Researcher: The target is a DUF4147 domain-containing protein from Planctomycetota, possibly just one domain of it: MNPVQTHAREIFYAGLRAVETDVCMRRHICLAGGFLKMGKMVYYLNTYKDIYVVGFGKVSGFMAVTLEELLGERIKAGIVNVRYGYDAPCRIVKINMAGHPIPDESGIKGTIEIIHLLRDARESDPVICLISGGGSALFELPYGSMFRR

The starting design is a 94-residue minibinder: GFADAADAADLYRLYGLEVPDDLDNSPRPVIGLAPPDEDDPDLFIAEAVLLYRDKNDNIVLAFVFPADPDDPDRQVLVVITLSDDGAEIRTFER

Modelled complex:
């Protein structure tokens, strides 16, 4: 496969994942009358001042775009580490492109910024954590590969 | 999330993990959103069961998500450790 064909396939798949992510998010999350429904959980947003967003993974930037469209200025700040090639057009949340699954300098910098955000957020401010990756790794890790402390 | 440290410690034991000495619960809602696969229409949603600093002053977040939408007994514990070396995401199934 030549480099042009490989690049075109990567663009197509990233675009497909963005649309699929938006549909997935909107199926499970809605805001009506100041009530944020997230699956079975309901949050009355007038009880909070600020919402913070953090995240890690390939499609977490696409998740953040949808979340911004739903919540708007209720999101005070956010930082999401995404895989190179998975940039997303957020207005409020910072999308930090980084190496995945092998960490790089950009990913470490983004993580440090997330640590600072989490330390600075008030105790009463909700944090939404957008987790994605290879997908299958979340469900099918072999038992013998579990980390123990 | 868990009401106290004893409930959180029982979770660690259930997954075969050593219980941290300084385990506590965060008072704020930390909500995890995780698609099971990047093209799956499903979305797993859970409040964090843990938010704490470990003995190395890292931030640790933990969530319990379904491993299989068709089997409620299959769950995974997702542990995210944030440090000056980056983010580490580990999953455990009991």
């Amino acid at each position: 496969m030549n480099p042009v064909q490989t690049h075109a396939r990567e663009i197509f798949y990233a675009g497909l994942r963005a649309v699929e992510t938006d549909v997935c998010m909107r199926r499970h999350i809605c805001l009506a009358g100041g009530f944020l429904k997230m699956g079975k959980m309901v949050y009355y947003l007038n009880t909070y001042k600020d919402i913070y967003v953090v995240g890690f993974g390939k499609v977490s930037g696409f998740m953040a775009v949808t979340l911004e469209e739903l919540l708007g200025e209720r999101i005070k700040a956010g930082i999401v580490n995404v895989r190179y090639g998975y940039d997303a057009p957020c207005r409020i949340v910072k999308i930090n492109m980084a190496g995945h699954p092998i960490p790089d300098e950009s990913g470490i910098k983004g993580t440090i910024e997330i640590i600072h955000l989490l330390r600075d957020a008030r105790e009463s401010d909700p944090v939404i954590c957008l987790i994605s990756g290879g997908g299958s790794a979340l469900f099918e890790l072999p038992y013998g590969s579990m980390f123990r402390r | 999330g868990f009401a106290d440290a004893a409930d959180a410690a029982d979770l660690y034991r259930l997954y075969g993990l050593e219980v941290p000495d300084d385990l506590d619960n965060s008072p704020r809602p930390v909500i995890g959103l995780a698609p099971p696969d990047e093209d799956d229409p499903d979305l797993f949603i859970a409040e964090a069961v843990l938010l704490y600093r470990d003995k190395n002053d890292n931030i640790v977040l933990a969530f319990v998500f379904p491993a299989d939408p068709d089997d409620p007994d299959r769950q995974v514990l997702v542990v995210i450790t944030l440090s000056d070396d980056g983010a580490e995401i580990r999953t455990f199934e009991r």

Where does it sit?

Modeller: All structures and binding outcomes here are computed, not measured. The binder's first strand pairs with the target strand running from Val127 to Ile131. Hydrophobic binder side chains cover that strand and its surroundings, while salt bridges reach target Arg17, Lys58 and Arg119. Each candidate is compared with the reference, the best design so far.

Researcher: What does Leu17Asn/Leu33Pro do to the binder?

Modeller: Loop residue Leu17 has no stable target contact. Leu33, in the first strand, touches target Met25, Met38, Ile128 and Leu130 and pairs with the backbone of Cys129 and Ile131. The candidate ranks far worse, and no reliable pose emerges. Proline lacks an amide hydrogen, so it probably disrupts the pairing.

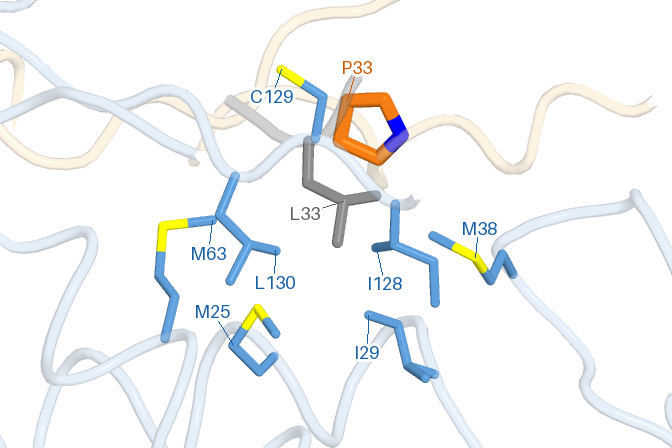
Leu33Pro, old side chain gray and new orange, with target residues including Met25, Met38 and Leu130 in blue. Throughout, dashed lines are the polar contacts of just the one model drawn; the discussion ignores those that don't recur across predictions.

Researcher: And Glu38Phe/Asp39Ile?

Modeller: In this binder loop, Glu38 forms salt bridges with target Arg17 and Lys58, and Asp39 grazes target Glu20. The predicted effect is negative. Phenylalanine only brushes Glu20, and isoleucine finds no lasting partner. Losing the charge pairing is a likely cause.

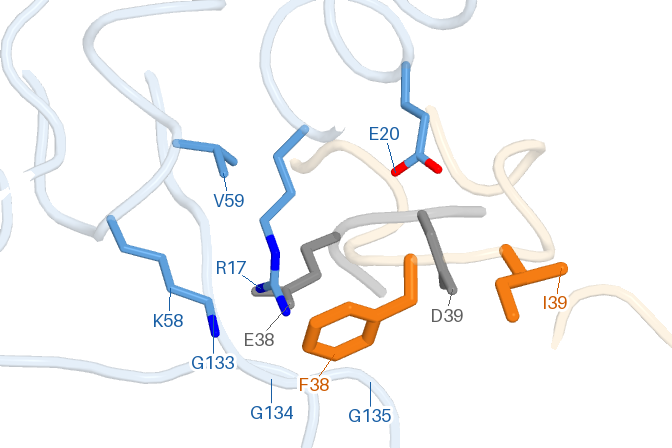
Glu38Phe/Asp39Ile with target Arg17, Glu20 and Lys58.

Researcher: What about Glu18Met/Asp57Gln?

Modeller: Loop residue Glu18 has no regular partner, while Asp57, in the fourth strand, forms a salt bridge with target Arg119. Predicted affinity is about unchanged. Methionine stays unengaged, and glutamine keeps a backbone hydrogen bond to Arg119, so that salt bridge seems dispensable.

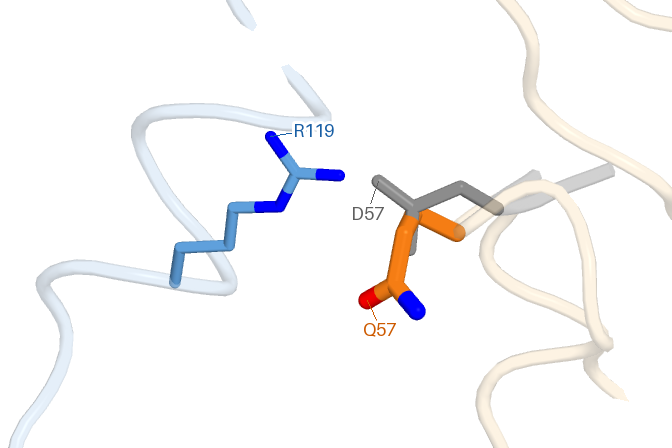
Asp57Gln with target Arg119.

Researcher: How does Leu33His/Glu38Pro fare?

Modeller: It replaces the leucine on the paired strand and the glutamate bridging target Arg17 and Lys58. The calculation strongly disfavors it. The binder adopts a different pose, with histidine skimming target Met38 and Gly39 and proline disengaged. Histidine probably suits the hydrophobic patch poorly, though the lost salt bridges may also matter.

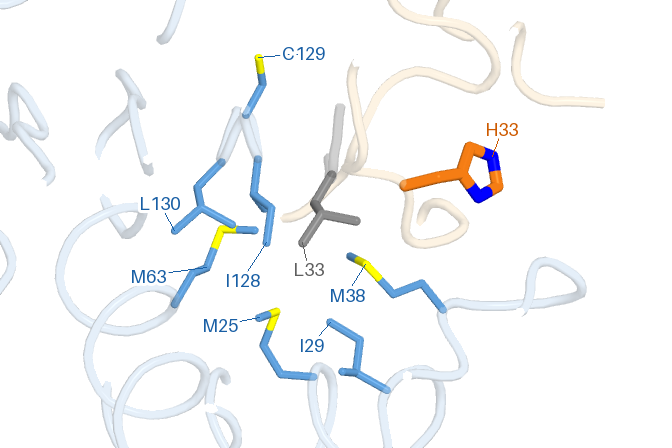
Leu33His with target Met25, Met38 and Leu130.

Researcher: And Ile31Leu/Phe63Lys?

Modeller: Binder Ile31 lies against target Met38 and Tyr43 and pairs with Val127 and Cys129. Binder Phe63, in the fourth strand, covers target Cys129 and Ile131. Predicted affinity is far lower, and the binder cannot be placed with confidence. Burying a charge is a plausible cause, but the altered branching at position 31 may contribute.

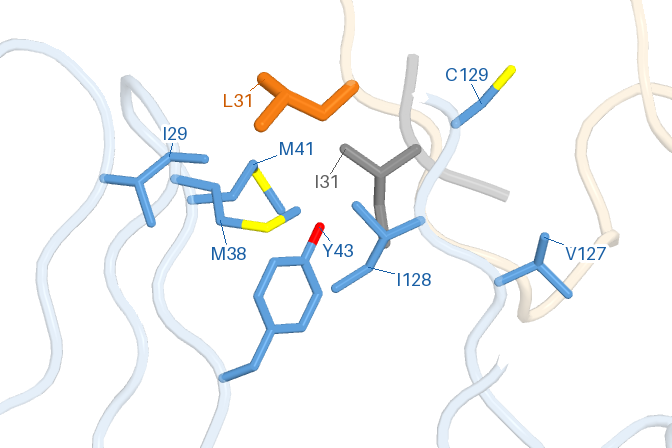
Ile31Leu with target Met38, Tyr43 and Val127.

Researcher: What happens with Arg74His/Leu82Tyr?

Modeller: Loop residue Arg74 has no steady partner here. Leu82, in the fifth strand, nestles against target Phe56, Thr111 and Ile115. The predicted effect is strongly negative. In a different pose, tyrosine touches target Thr111, Ile115 and Leu141 and hydrogen-bonds to the Phe139 backbone. Its ring may be too large for the original fit.

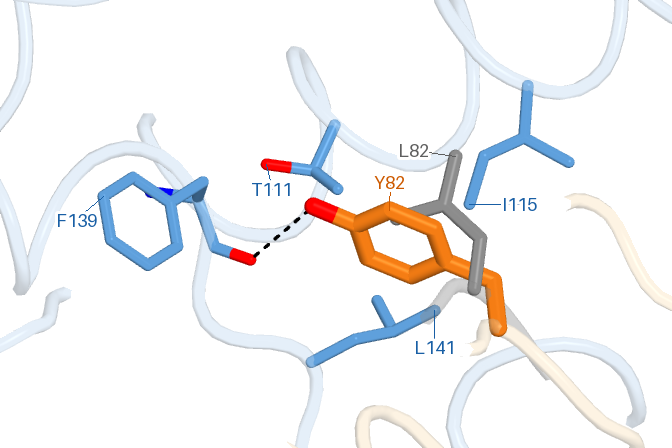
Leu82Tyr, the old binder overlaid on the new pose, with target Thr111, Ile115, Phe139 and Leu141.

Researcher: And Asp57Thr/Ile89Arg?

Modeller: Asp57 bridges to target Arg119, and Ile89, in the sixth strand, just reaches target Phe56. The candidate ranks about level. Threonine loses the salt bridge, arginine lies against target Leu138 and Phe139, and binder Arg53 no longer sits beside the like-charged Arg119. Gains and losses may cancel.

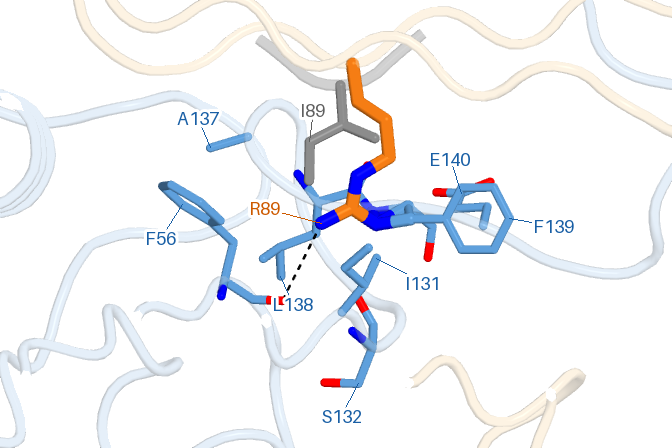
Ile89Arg with target Phe56, Leu138 and Phe139.

Researcher: What of Leu33Thr/Pro36Asn?

Modeller: Leu33 fills the patch around target Met25 and Leu130, while loop residue Pro36 makes no consistent contact. The pair is predicted to impair binding severely. Threonine retains only backbone pairing with target Ile131, and asparagine grazes the target loop around Gly134. Threonine is probably too small and polar for this patch.

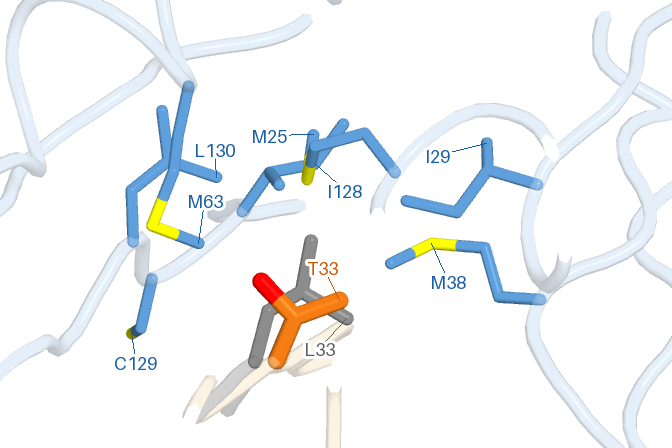
Leu33Thr with target Met25, Ile128 and Leu130.

Researcher: And Leu33Phe/Asp84Asn?

Modeller: The same leucine changes, along with a loop aspartate lightly touching target Ile108 and Ile112. This ranks worse. Phenylalanine preserves the backbone pairing and contacts target Ile29, Met38, Met63 and Leu130, while asparagine remains peripheral. The pose shifts, and binder Glu47 loses its hydrogen bond to target Tyr43. The bulkier ring may displace its neighbours.

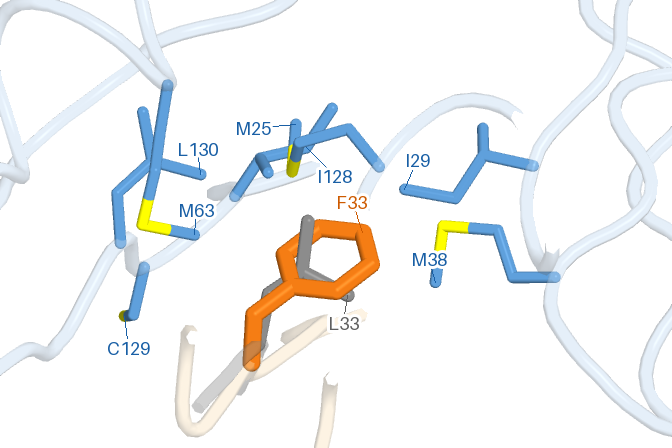
Leu33Phe with target Ile29, Met38, Met63 and Leu130.

Researcher: How about Pro35Gln/Thr91Ala?

Modeller: Pro35, in the first strand, rests on target Met63 and Ser132. Thr91, in the sixth, brushes target Ala137 and Met146. The pair is predicted to improve binding and becomes the reference. Gln35 makes backbone hydrogen bonds with target Ile131 and Gly133, and Ala91 fits against target Tyr143 and Met146. Binder Asp39 also gains a salt bridge to target Arg17. Removing proline plausibly extends the strand pairing, though either mutation could be responsible for the gain.

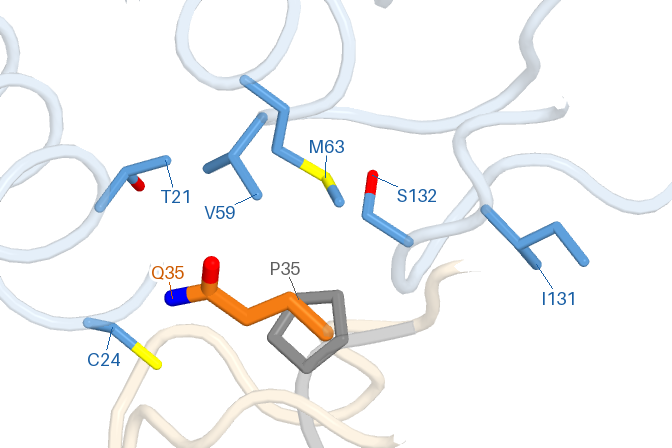
Pro35Gln with target Met63, Ile131 and Ser132.

Researcher: What does Arg28His/Phe63Leu do?

Modeller: Binder Arg28, in a loop, hydrogen-bonds to the backbone of target Ala121 and Arg122, and Phe63 covers target Cys129 and Ile131. The predicted effect is roughly neutral. Histidine bonds to the backbone of target Arg122, Glu123 and Asp125, while leucine keeps only Ile131. A closer loop fit may offset reduced strand coverage.

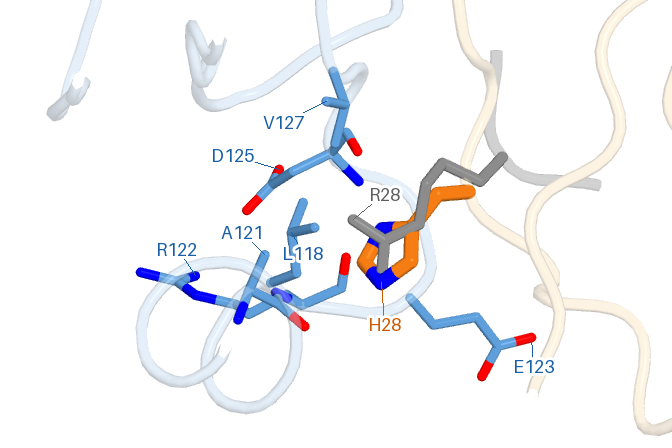
Arg28His with target Ala121, Arg122, Glu123 and Asp125.

Researcher: And Arg74Gly/Leu82Gln?

Modeller: In this reference, Arg74 bonds to the backbone of target Met146, near the like-charged Arg148. Leu82 still meets target Phe56, Thr111 and Ile115. The candidate is heavily disfavored by the calculation, with no dependable pose. A polar amide probably suits that largely hydrophobic surface badly, and glycine may loosen the loop.

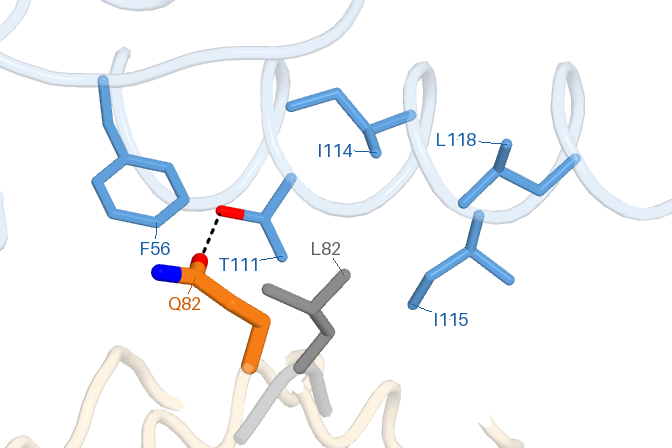
Leu82Gln with target Phe56, Thr111 and Ile115.

Researcher: What about Pro41Asp/Gly86Ser?

Modeller: Both sit in loops, Pro41 grazing target Glu20, Cys24 and Arg149, and Gly86 grazing target Ile108 and Thr111. Predicted affinity is much lower. Aspartate gains a salt bridge to target Arg27, binder Asp40 loses one to target Arg149, and serine still brushes Thr111. These contacts don't explain so large a drop. Perhaps the loop shapes depend on proline and glycine.

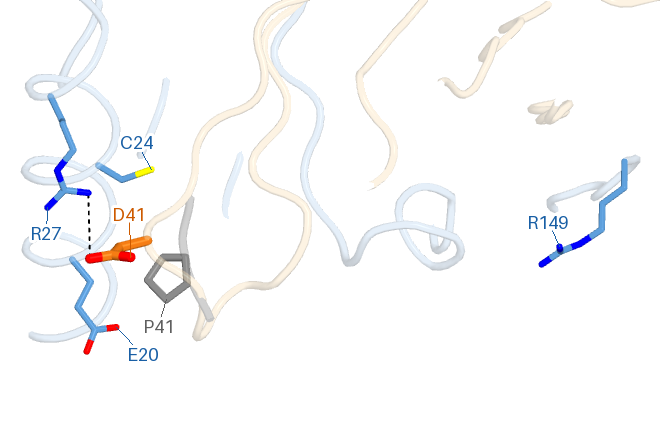
Pro41Asp with target Glu20, Cys24, Arg27 and Arg149.

Researcher: And Arg28His/Leu43Ile?

Modeller: Arg28 holds the target backbone at Ala121 and Arg122, while binder loop residue Leu43 touches target Met25, His28 and Ile29. The calculation favors this candidate, making it the reference. Binder His28 lies along target Ala121 to Glu123 and bonds to the backbone of Arg122 and Asp125. Ile43 settles against target Cys24 and Met25. Isoleucine may fit that helix better, but neither mutation appears alone, so the credit stays uncertain.

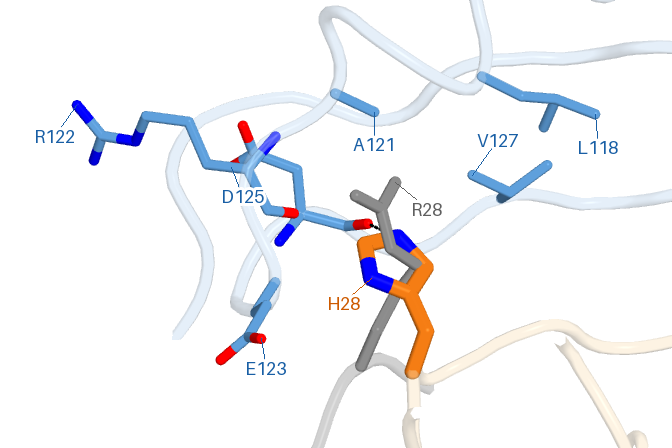
Arg28His with target Arg122, Glu123 and Asp125.

Researcher: How does Ile31Thr/Ile80Ser compare?

Modeller: Ile31 contacts target Met38 and Tyr43, and Ile80, in the fifth strand, covers target Ile131. It ranks far worse. Threonine keeps the backbone pairing but trades Tyr43 for target Ile128, and serine has no stable contact. Strand pairing seems insufficient without hydrophobic cover around it.

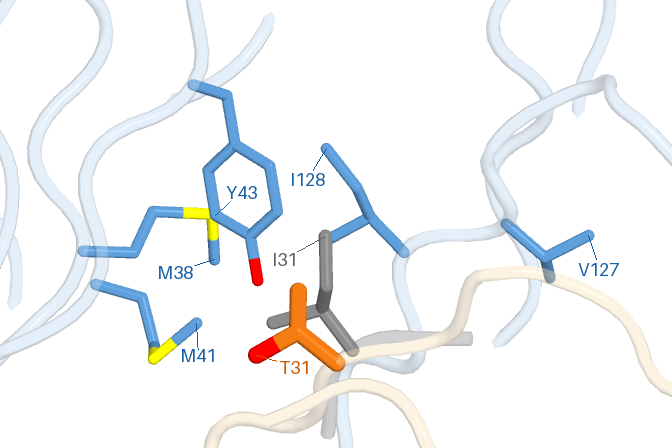
Ile31Thr with target Met38, Tyr43 and Ile128.

Researcher: And Glu38Arg/Ala87Leu?

Modeller: Glu38 bridges target Arg17 and Lys58. Ala87, in the sixth strand, touches target Phe56 and hydrogen-bonds to Ser136. Predicted affinity hardly moves, so the reference stays. Arginine only grazes target Gly135, but leucine reaches target Phe56 and Tyr143, and binder Asp37 takes over a salt bridge to Lys58. These gains may compensate for the charge reversal.

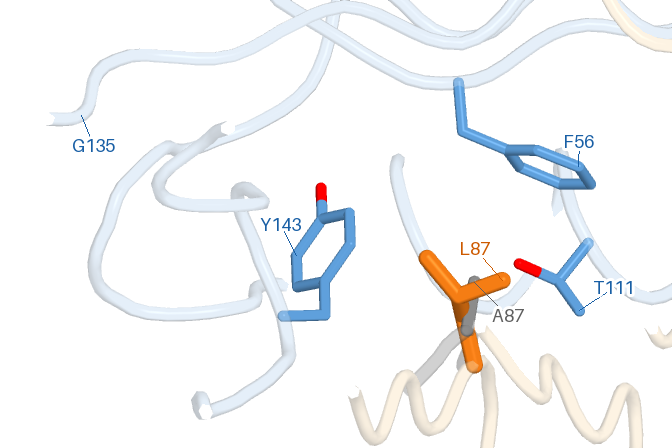
Ala87Leu with target Phe56 and Tyr143.

Researcher: Which design is best overall?

Modeller: The one carrying Arg28His/Pro35Gln/Leu43Ile/Thr91Ala, which ranks far better than the start and has a confidently predicted interface: GFADAADAADLYRLYGLEVPDDLDNSPHPVIGLAQPDEDDPDIFIAEAVLLYRDKNDNIVLAFVFPADPDDPDRQVLVVITLSDDGAEIRAFER

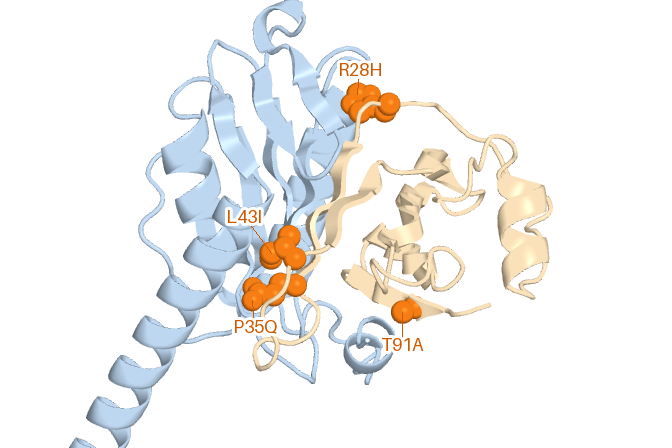
The final complex, target pale blue and binder pale orange, with side chains that differ from the start as orange spheres.

Researcher: So what does this target want from a binder?

Modeller: The predictions favor backbone pairing from binder position 29 to 35 along target Val127 to Gly133, without proline at 33 or 35. Around it they favor well-sized hydrophobic binder side chains: Leu33 above every alternative tried, Ile31 against target Met38 and Tyr43, Phe63 and Ile80 over target Ile131, and Leu82 against target Phe56 and Ile115. At the edges, the preferred binder has histidine at 28, isoleucine at 43, alanine at 91 and an acidic loop facing target Arg17 and Lys58.

Because the mutations come in pairs, these individual preferences are inferences. The calculations argue against polar or charged side chains in the hydrophobic core, aromatic rings at 33 or 82, stripping the acids from both 38 and 39, and replacing binder Pro41 and Gly86 together.